Q: The target is a ferrous iron transporter FeoA-like domain-containing protein from Eubacteriales, or possibly one domain of it: MKKGPPAHTGYERKGNGGVVMQSLSEVKAGAVCTIKWMFGNPQVMEFMHQHDIREGSTINVFQHGRDSMIIGMNNMRLAIGNEVAERIKV

The starting binder is an antibody Fv: VH: QVQLVQSGAEVKKPGSSVKVSCKASGYTYRFDPIHWVRQAPGQGLEWIGVIKLGLGTTAYNQKFKGRATITADKSTSTAYMELSSLRSEDTAVYYCARNVYLSYDSDDYEVVWGQGTLVTVSS VL: QIQLTQSPSSLSASVGDRVTITCSASSSVRNIYWYQQKPGKAPKAWIYKTSNLASGVPSRFSGSGSGTDYTLTISSLQPEDFATYYCQQDKEVPWTFGGGTKVEIK

The predicted pose of the binder on its target:
């Protein structure tokens, strides 16, 4: 099982229509958001994909601690480090 | 241990296109990013875009969107960057670069660069 | 996009001098990456995540900073340190680079 922070993020602007992308690490507990871009250590990315967490996925932020977050869907929860969350744009 | 080998130098006329290749050697993952960066003579570094090698998904610097196209052939671990409607200010060395993660589950990486491909645009 | 301003753009110093290069971001970043580039060569990773030396980088190099202000320091300049140094942010796409600092040895 992999955990811990991955690297680099990237996104493409969605135009001037007011779309704002933020880092998942800035999202408060209780929010629901859709992943727009995710980037990082390939091992961590593969692990996320195995749990159906990928670009286009809608996820819940269940808990936001000092160093980590708990995210997921109705029947699944995953703890990720803040460095991982930083590389995920919502 | 990880190497990126790029195609050779090219001389192009204004208005044409160029396609530069970048072959990743060593072990690769389908999520491996290949970045493209250019450097005009005597100038700094300018990021063009990135592709996730196995997935084919891309992101571009808006400056180059519409002219740059980044693709990959995952069966050969090769990324390509094509730049169209060339003009003299596109004369530069074009680099590919890859994040090499330093441990199995960390955000720590170093960037490994290809040797560069000189593209000269002149009449 | 996040702009990085390096200072100075060039400098000339003697072997043994302490050299400091600055990198200022137009908005807060978490980390800065540094590259060394010698003439005719590709850039090489030098410092990652603000303060960590890349493989093979001599201990006379150090990096520090936070928020918008970052530095690369060479404690005792050596002849092989002649190069241009670039900073880079990876907080946002597009990646952006500083304009470079050319270090010349007297």
């Amino acid at each position: 099982m992999k955990k811990g922070p991955p690297a680099h993020t990237g996104y493409e602007r969605k135009g001037n229509g007011g779309v704002v992308m933020q880092s998942l690490s800035e999202v408060k507990a209780g929010a629901v958001c859709t992943i727009k871009w995710m980037f990082g250590n390939p091992q961590v990315m593969e692990f996320m994909h195995q749990h159906d967490i990928r670009e286009g996925s809608t996820i819940n932020v269940f808990q936001h601690g000092r160093d980590s977050m708990i995210i997921g869907m109705n029947n699944m929860r995953l703890a990720i480090g803040n460095e991982v969350a930083e590389r995920i744009k919502v | 241990q990880v190497q990126l080998v790029q195609s050779g130098a090219e001389v192009k006329k204004p208005g044409s296109s160029v396609k530069v290749s970048c072959k990743a050697s060593g072990y690769t993952y389908r999520f491996d990013p290949i970045h493209w960066v250019r450097q005009a003579p005597g100038q700094g570094l300018e990021w063009i875009g990135v592709i996730k090698l196995g997935l084919g998904t891309t992101a571009y610097n808006q400056k180059f969107k519409g002219r740059a196209t980044i693709t990959a052939d995952k069966s050969t671990s090769t990324a390509y960057m094509e730049l169209s409607s060339l003009r003299s200010e596109d004369t530069a060395v074009y680099y590919c670069a890859r994040n090499v993660y330093l441990s199995y589950d960390s955000d720590d990486y170093e960037v490994v660069w290809g040797q560069g491909t000189l593209v000269t645009v002149s009449s | 996009q996040i702009q990085l301003t390096q200072s100075p753009s060039s400098l000339s110093a003697s072997v043994g001098d302490r050299v400091t290069i600055t990198c200022s971001a137009s908005s807060s970043v978490r980390n800065i990456y540094w590259y060394q580039q010698k003439p005719g060569k590709a850039p090489k990773a030098w410092i990652y995540k603000t303060s960590n030396l890349a493989s093979g980088v001599p201990s006379r190099f150090s990096g520090s900073g936070s928020g918008t202000d970052y530095t690369l320091t060479i404690s005792s300049l050596q002849p092989e340190d002649f190069a241009t140094y670039y900073c880079q942010q990876d907080k946002e796409v597009p990646w952006t680079f500083g304009g470079g600092t050319k270090v010349e040895i007297k």

Where does it sit?

A: It is modelled against the target's W37 to N41 loop, the following helix, and a helical patch around E83 and R87. All structures and binding effects here are computed predictions, not laboratory measurements. Binder residues are marked HC (heavy chain) or LC (light chain), and unmarked residues are the target's. Numbering is sequential along each chain.

Q: What does HC Y101S/Y109V do in CDR-H3?

A: It is predicted to weaken binding, so the starting design remains the parent, the best design so far. HC Y101 lies against G40, N41 and P42, while HC Y109 has no steady partner. The variant cannot be placed reliably, but losing the ring over that turn may matter.

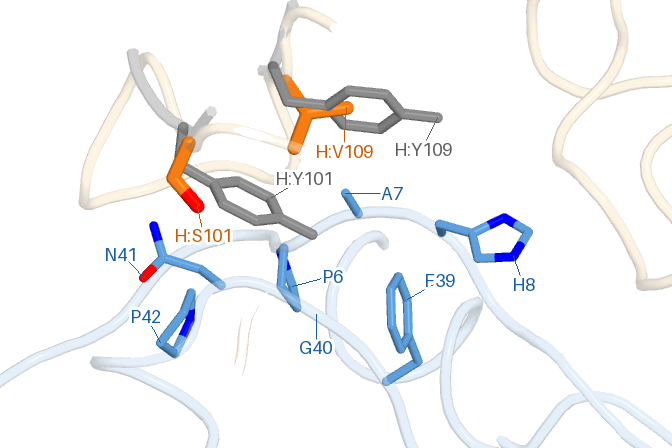
HC Y101S/Y109V laid onto the parent's pose near G40, N41 and P42, with old side chains gray, new ones orange and target residues blue. Each close-up shows one of several predicted models, with close polar atoms joined by dashes; the text counts only contacts that most of the models share.

Q: And HC D105H/Y109S?

A: This pair is predicted to be harmful and is dropped. HC D105 only grazes N41 and V44, and the variant's position is uncertain, so contacts do not explain the result.

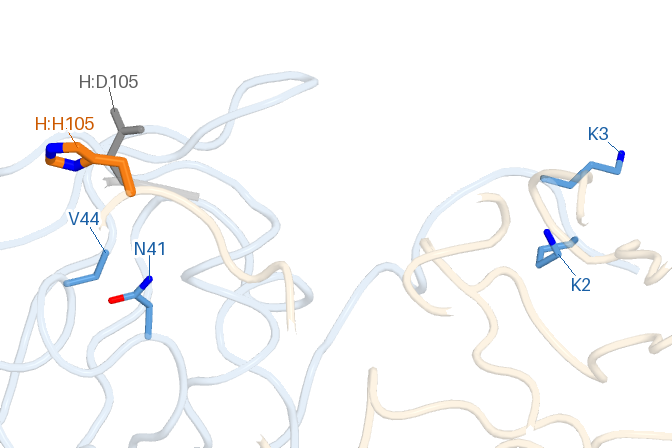
HC D105H beside target N41 and V44.

Q: What about HC T57N/D105Y?

A: This step is predicted to strengthen binding and becomes the parent. The pose shifts. In CDR-H2, where HC T57 had no stable contact, asparagine rests on W37 and hydrogen-bonds to E55. HC Y105 brings a broad ring against Q43. Either edit could be responsible.

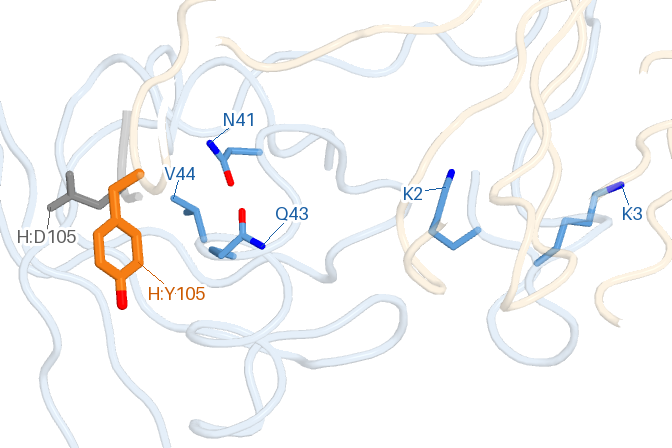
HC D105Y with target N41, Q43 and V44.

Q: How does HC N57S with LC V93G fare?

A: It is predicted to weaken binding, and the parent stays. No dependable pose emerges. The smaller residues may give up the contacts of HC N57 with W37 and E55, and of LC V93, in CDR-L3, with M21.

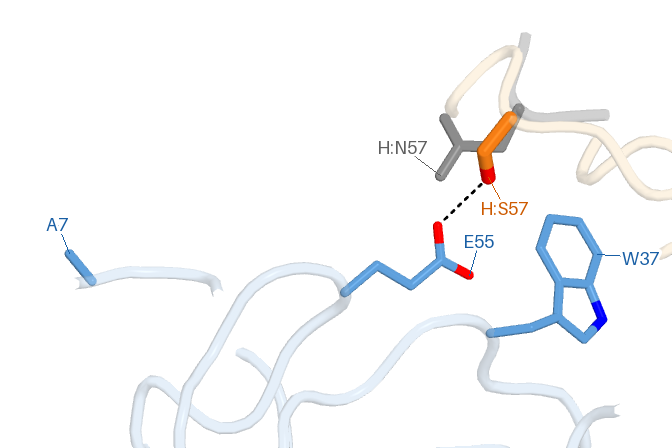
HC N57S near target W37 and E55.

Q: What happens with HC K52T/Y101Q?

A: The pair is predicted to be very harmful and is discarded. HC K52, in CDR-H2, leans on W37, hydrogen-bonds to the M38 backbone and forms a salt bridge with E55. Threonine lacks that reach and charge, and glutamine lacks the ring covering G40 to P42. Both losses are plausible causes, though the variant has no trustworthy placement.

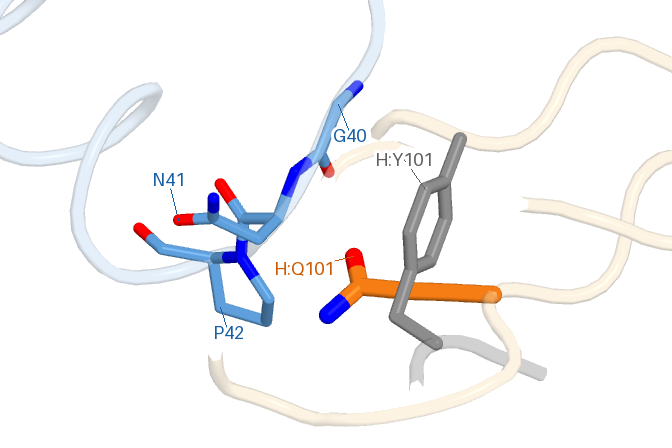
HC Y101Q beside target G40, N41 and P42.

Q: And HC Y29F with LC K91Y?

A: These are predicted to be helpful, and both carry forward. LC Y91 trades lysine's salt bridge with E26 for hydrogen bonds to S23 and E26, keeping a backbone bond to K89. The pose shifts and CDR-H1 loosens: HC F29 leaves P42, HC R30 loses its E46 salt bridge, and HC F31 leaves M45 and E46. The light-chain gains may outweigh this, but neither edit is tested alone.

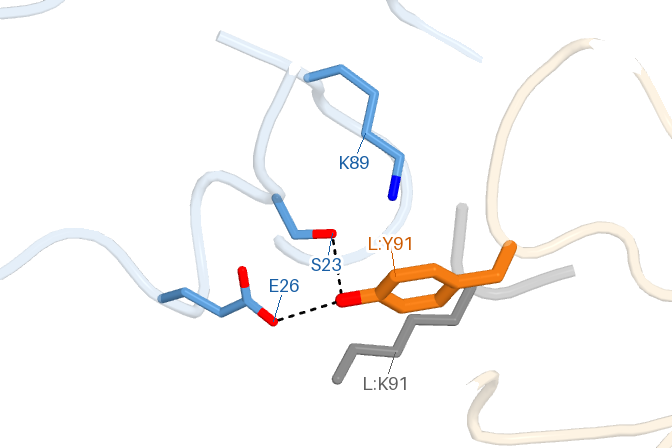
LC K91Y with target S23, E26 and K89.

Q: What comes of HC N99F with LC K49F?

A: Binding is predicted to weaken sharply, so neither is kept. In the parent, HC N99 just brushes F39, while LC K49, in CDR-L2, pairs with E83. Phenylalanine cannot form that salt bridge, which is a possible cause, although the new geometry is unresolved.

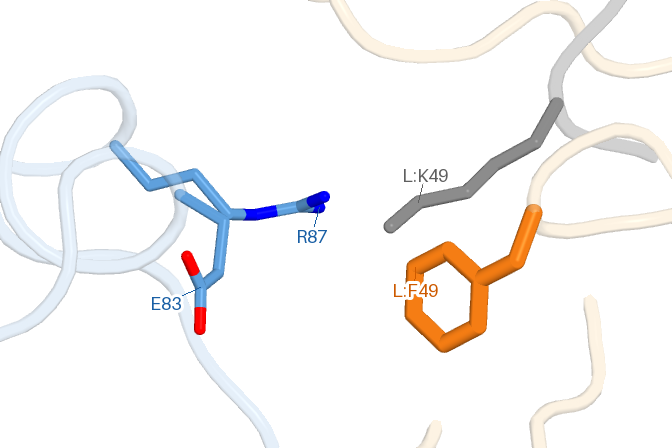
LC K49F near target E83 and R87.

Q: How about HC R30K/N57T/N99E/V111I?

A: This set is predicted to be very harmful, leaving the parent in place. HC T57 keeps the E55 hydrogen bond, and HC positions 30 and 111 remain without steady contacts. In a shifted pose, HC E99 forms a salt bridge with R87, HC Y101 hydrogen-bonds to it, and LC V93 meets F39. However, HC D107 loses its salt bridge to R87, LC D90 loses its backbone bond there, and HC Y105 leaves Q43. The new glutamate may compete for an arginine that already has partners.

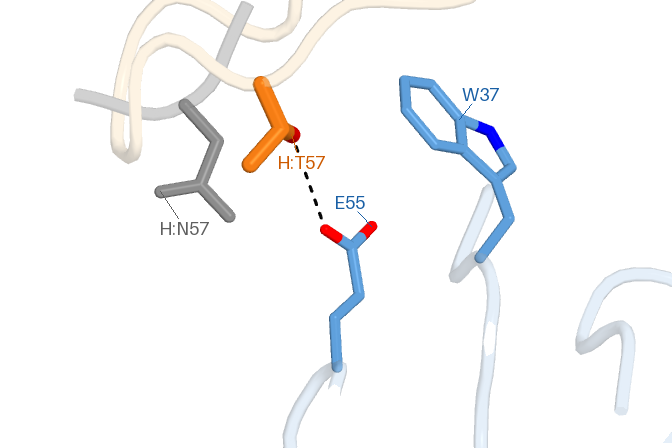
HC N57T beside target W37 and E55.

Q: What does HC P33L/S103G do?

A: It is predicted to strengthen binding and gives the new parent. HC L33 touches F39 as proline did, and HC G103 keeps the backbone bond to N41. Nearby, HC F29, HC R30 and HC F31 regain P42, E46 and M45, respectively. HC H35 loses F39, but HC D108 no longer sits close to the like-charged E83. Swapping out proline and adding glycine may let the loops settle better.

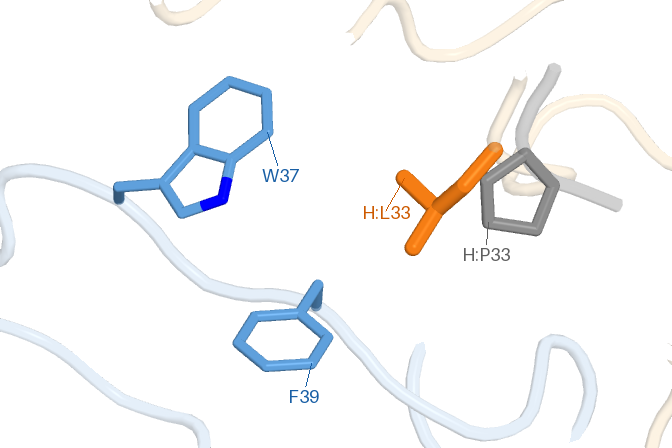
HC P33L with target W37 and F39.

Q: And HC K52M/Y105H?

A: The step is predicted to be harmful and is set aside. As the pose shifts, HC H105 touches V44 as well as Q43, but HC Y104 loses its backbone bond to N41. HC M52 merely skims M38 and F39, without lysine's W37 packing, M38 hydrogen bond or E55 salt bridge. This suggests that length cannot substitute for the charged tip.

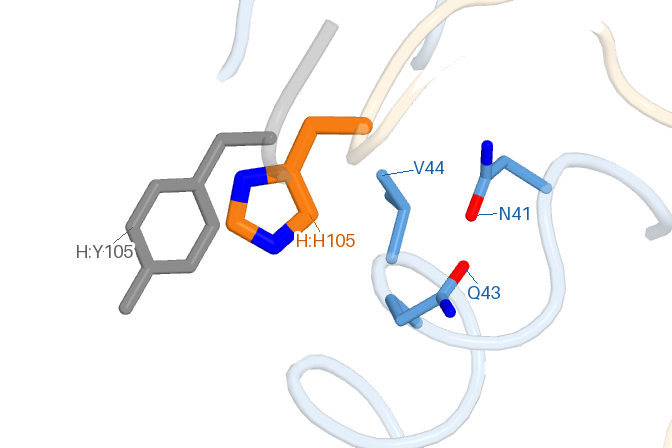
HC Y105H near target N41, Q43 and V44.

Q: What about HC Y105T/S106Q?

A: It is predicted to weaken binding greatly, and the parent stands. Threonine offers Q43 less surface than tyrosine, and glutamine might disturb the backbone bond from HC S106 to N41. Without a reliable pose, both ideas are tentative.

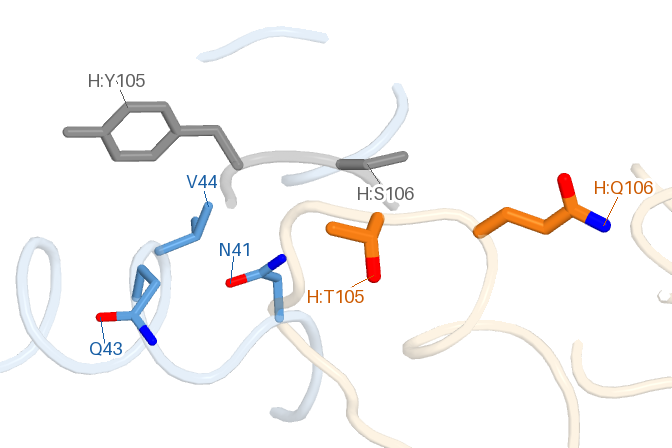
HC Y105T/S106Q laid onto the parent's pose by target N41, Q43 and V44.

Q: How does HC S106A with LC W95G turn out?

A: It is predicted to be harmless, but brings no clear gain and is not adopted. HC A106 keeps the backbone bond to N41, which needs no serine hydroxyl. LC G95 gives up tryptophan's contact with F39, perhaps offset by LC Y91 settling against S23.

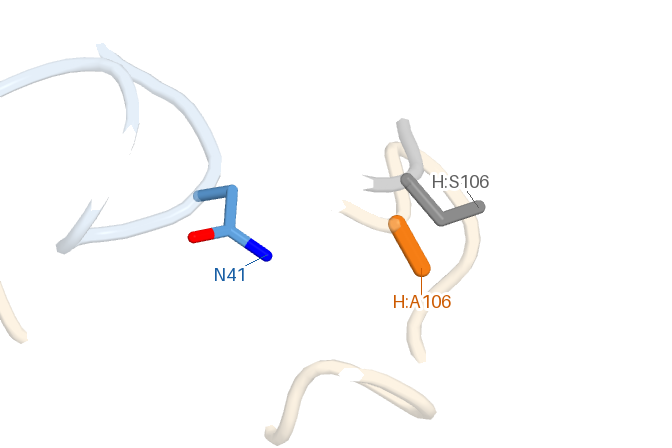
HC S106A beside target N41.

Q: And HC F29M/L102Y/V111T with LC P94A?

A: Together they are predicted to be helpful, and the variant becomes the parent. HC F29 touched only P42, whereas flexible methionine also reaches Q43 and E46. The other edited positions have no steady contacts before or after, but could act indirectly. HC Y101 gains a hydrogen bond to the N41 backbone, LC Y91 gains one to S23, and LC V93 meets W37. Meanwhile HC L33 leaves F39, and HC V50 and HC A59 leave W37. No single edit can take the credit.

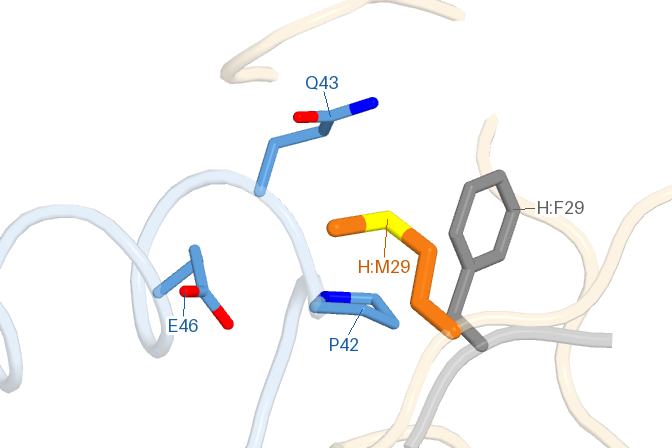
HC F29M with target P42, Q43 and E46.

Q: What happens with HC D32Y and LC E92F?

A: They are predicted to weaken binding severely and are dropped. HC D32 only grazes P42, as LC E92 does F39 and K89. Such light contacts do not explain the loss, and the variant cannot be positioned with confidence.

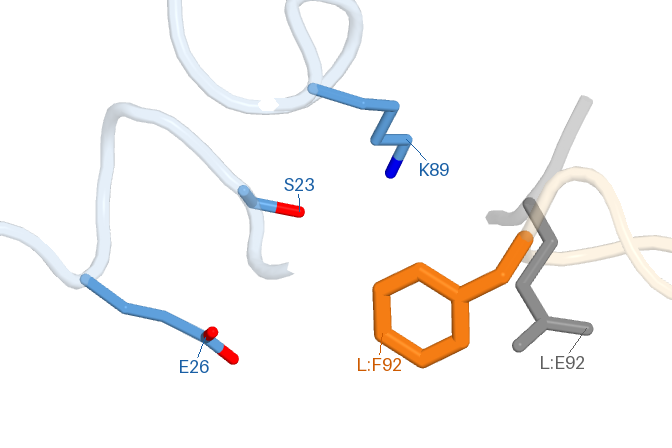
LC E92F near target S23, E26 and K89.

Q: What does HC N57Y/Y101L do?

A: It is predicted to be very harmful, so the parent is retained. The binder takes a different pose. HC Y57 lies against K36, W37 and G56 but lacks the E55 hydrogen bond. HC L101 touches F39, giving up tyrosine's packing on G40 to P42 and its bonds to the G40 and N41 backbone. The new packing apparently cannot replace those interactions.

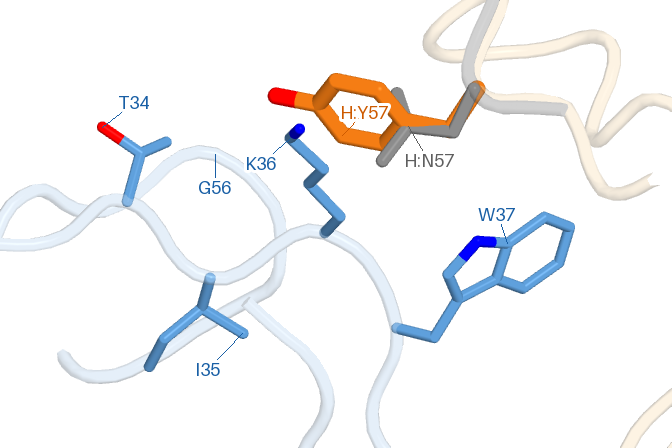
HC N57Y near target K36, W37 and G56, with the parent laid onto the new pose.

Q: Which design is best overall?

A: The one carrying HC Y29M/P33L/T57N/L102Y/S103G/D105Y/V111T and LC K91Y/P94A. It is predicted to bind far more strongly than the start, with moderate confidence in the modelled interface: VH: QVQLVQSGAEVKKPGSSVKVSCKASGYTMRFDLIHWVRQAPGQGLEWIGVIKLGLGNTAYNQKFKGRATITADKSTSTAYMELSSLRSEDTAVYYCARNVYYGYYSDDYETVWGQGTLVTVSS VL: QIQLTQSPSSLSASVGDRVTITCSASSSVRNIYWYQQKPGKAPKAWIYKTSNLASGVPSRFSGSGSGTDYTLTISSLQPEDFATYYCQQDYEVAWTFGGGTKVEIK

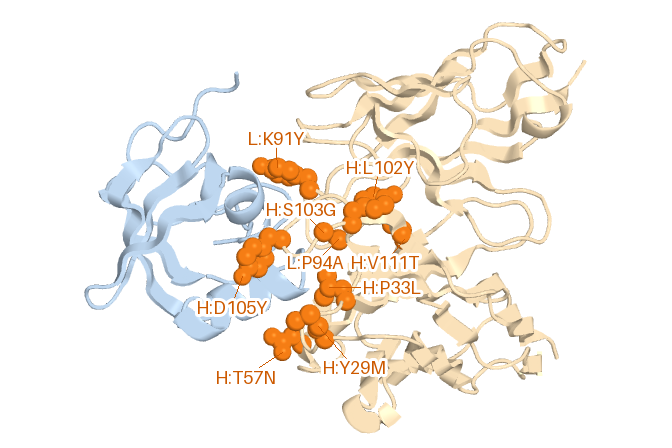
The final complex, with the target pale blue, the binder pale orange and side chains that differ from the start as orange spheres.

Q: What does this target want from a binder?

A: The predictions favor packing combined with polar bonds along the W37 to N41 loop: lysine at HC 52 and asparagine at HC 57 for W37 and E55, tyrosine at HC 101 over G40 to P42, and CDR-H3 backbone bonds to N41. On the following helix, they favor HC M29, HC F31 and HC Y105, with HC R30 paired to E46. Elsewhere, tyrosine at LC 91 suits S23 and E26, basic LC R30 and LC K49 meet E83, and acidic HC D107 and LC D90 meet R87.

Because the edits come in groups, these preferences are inferences. The predictions argue against removing the charge at HC 52 or LC 49, replacing HC Y101, adding a competing acid near R87, or putting aromatic rings at HC 32, HC 99 or LC 92.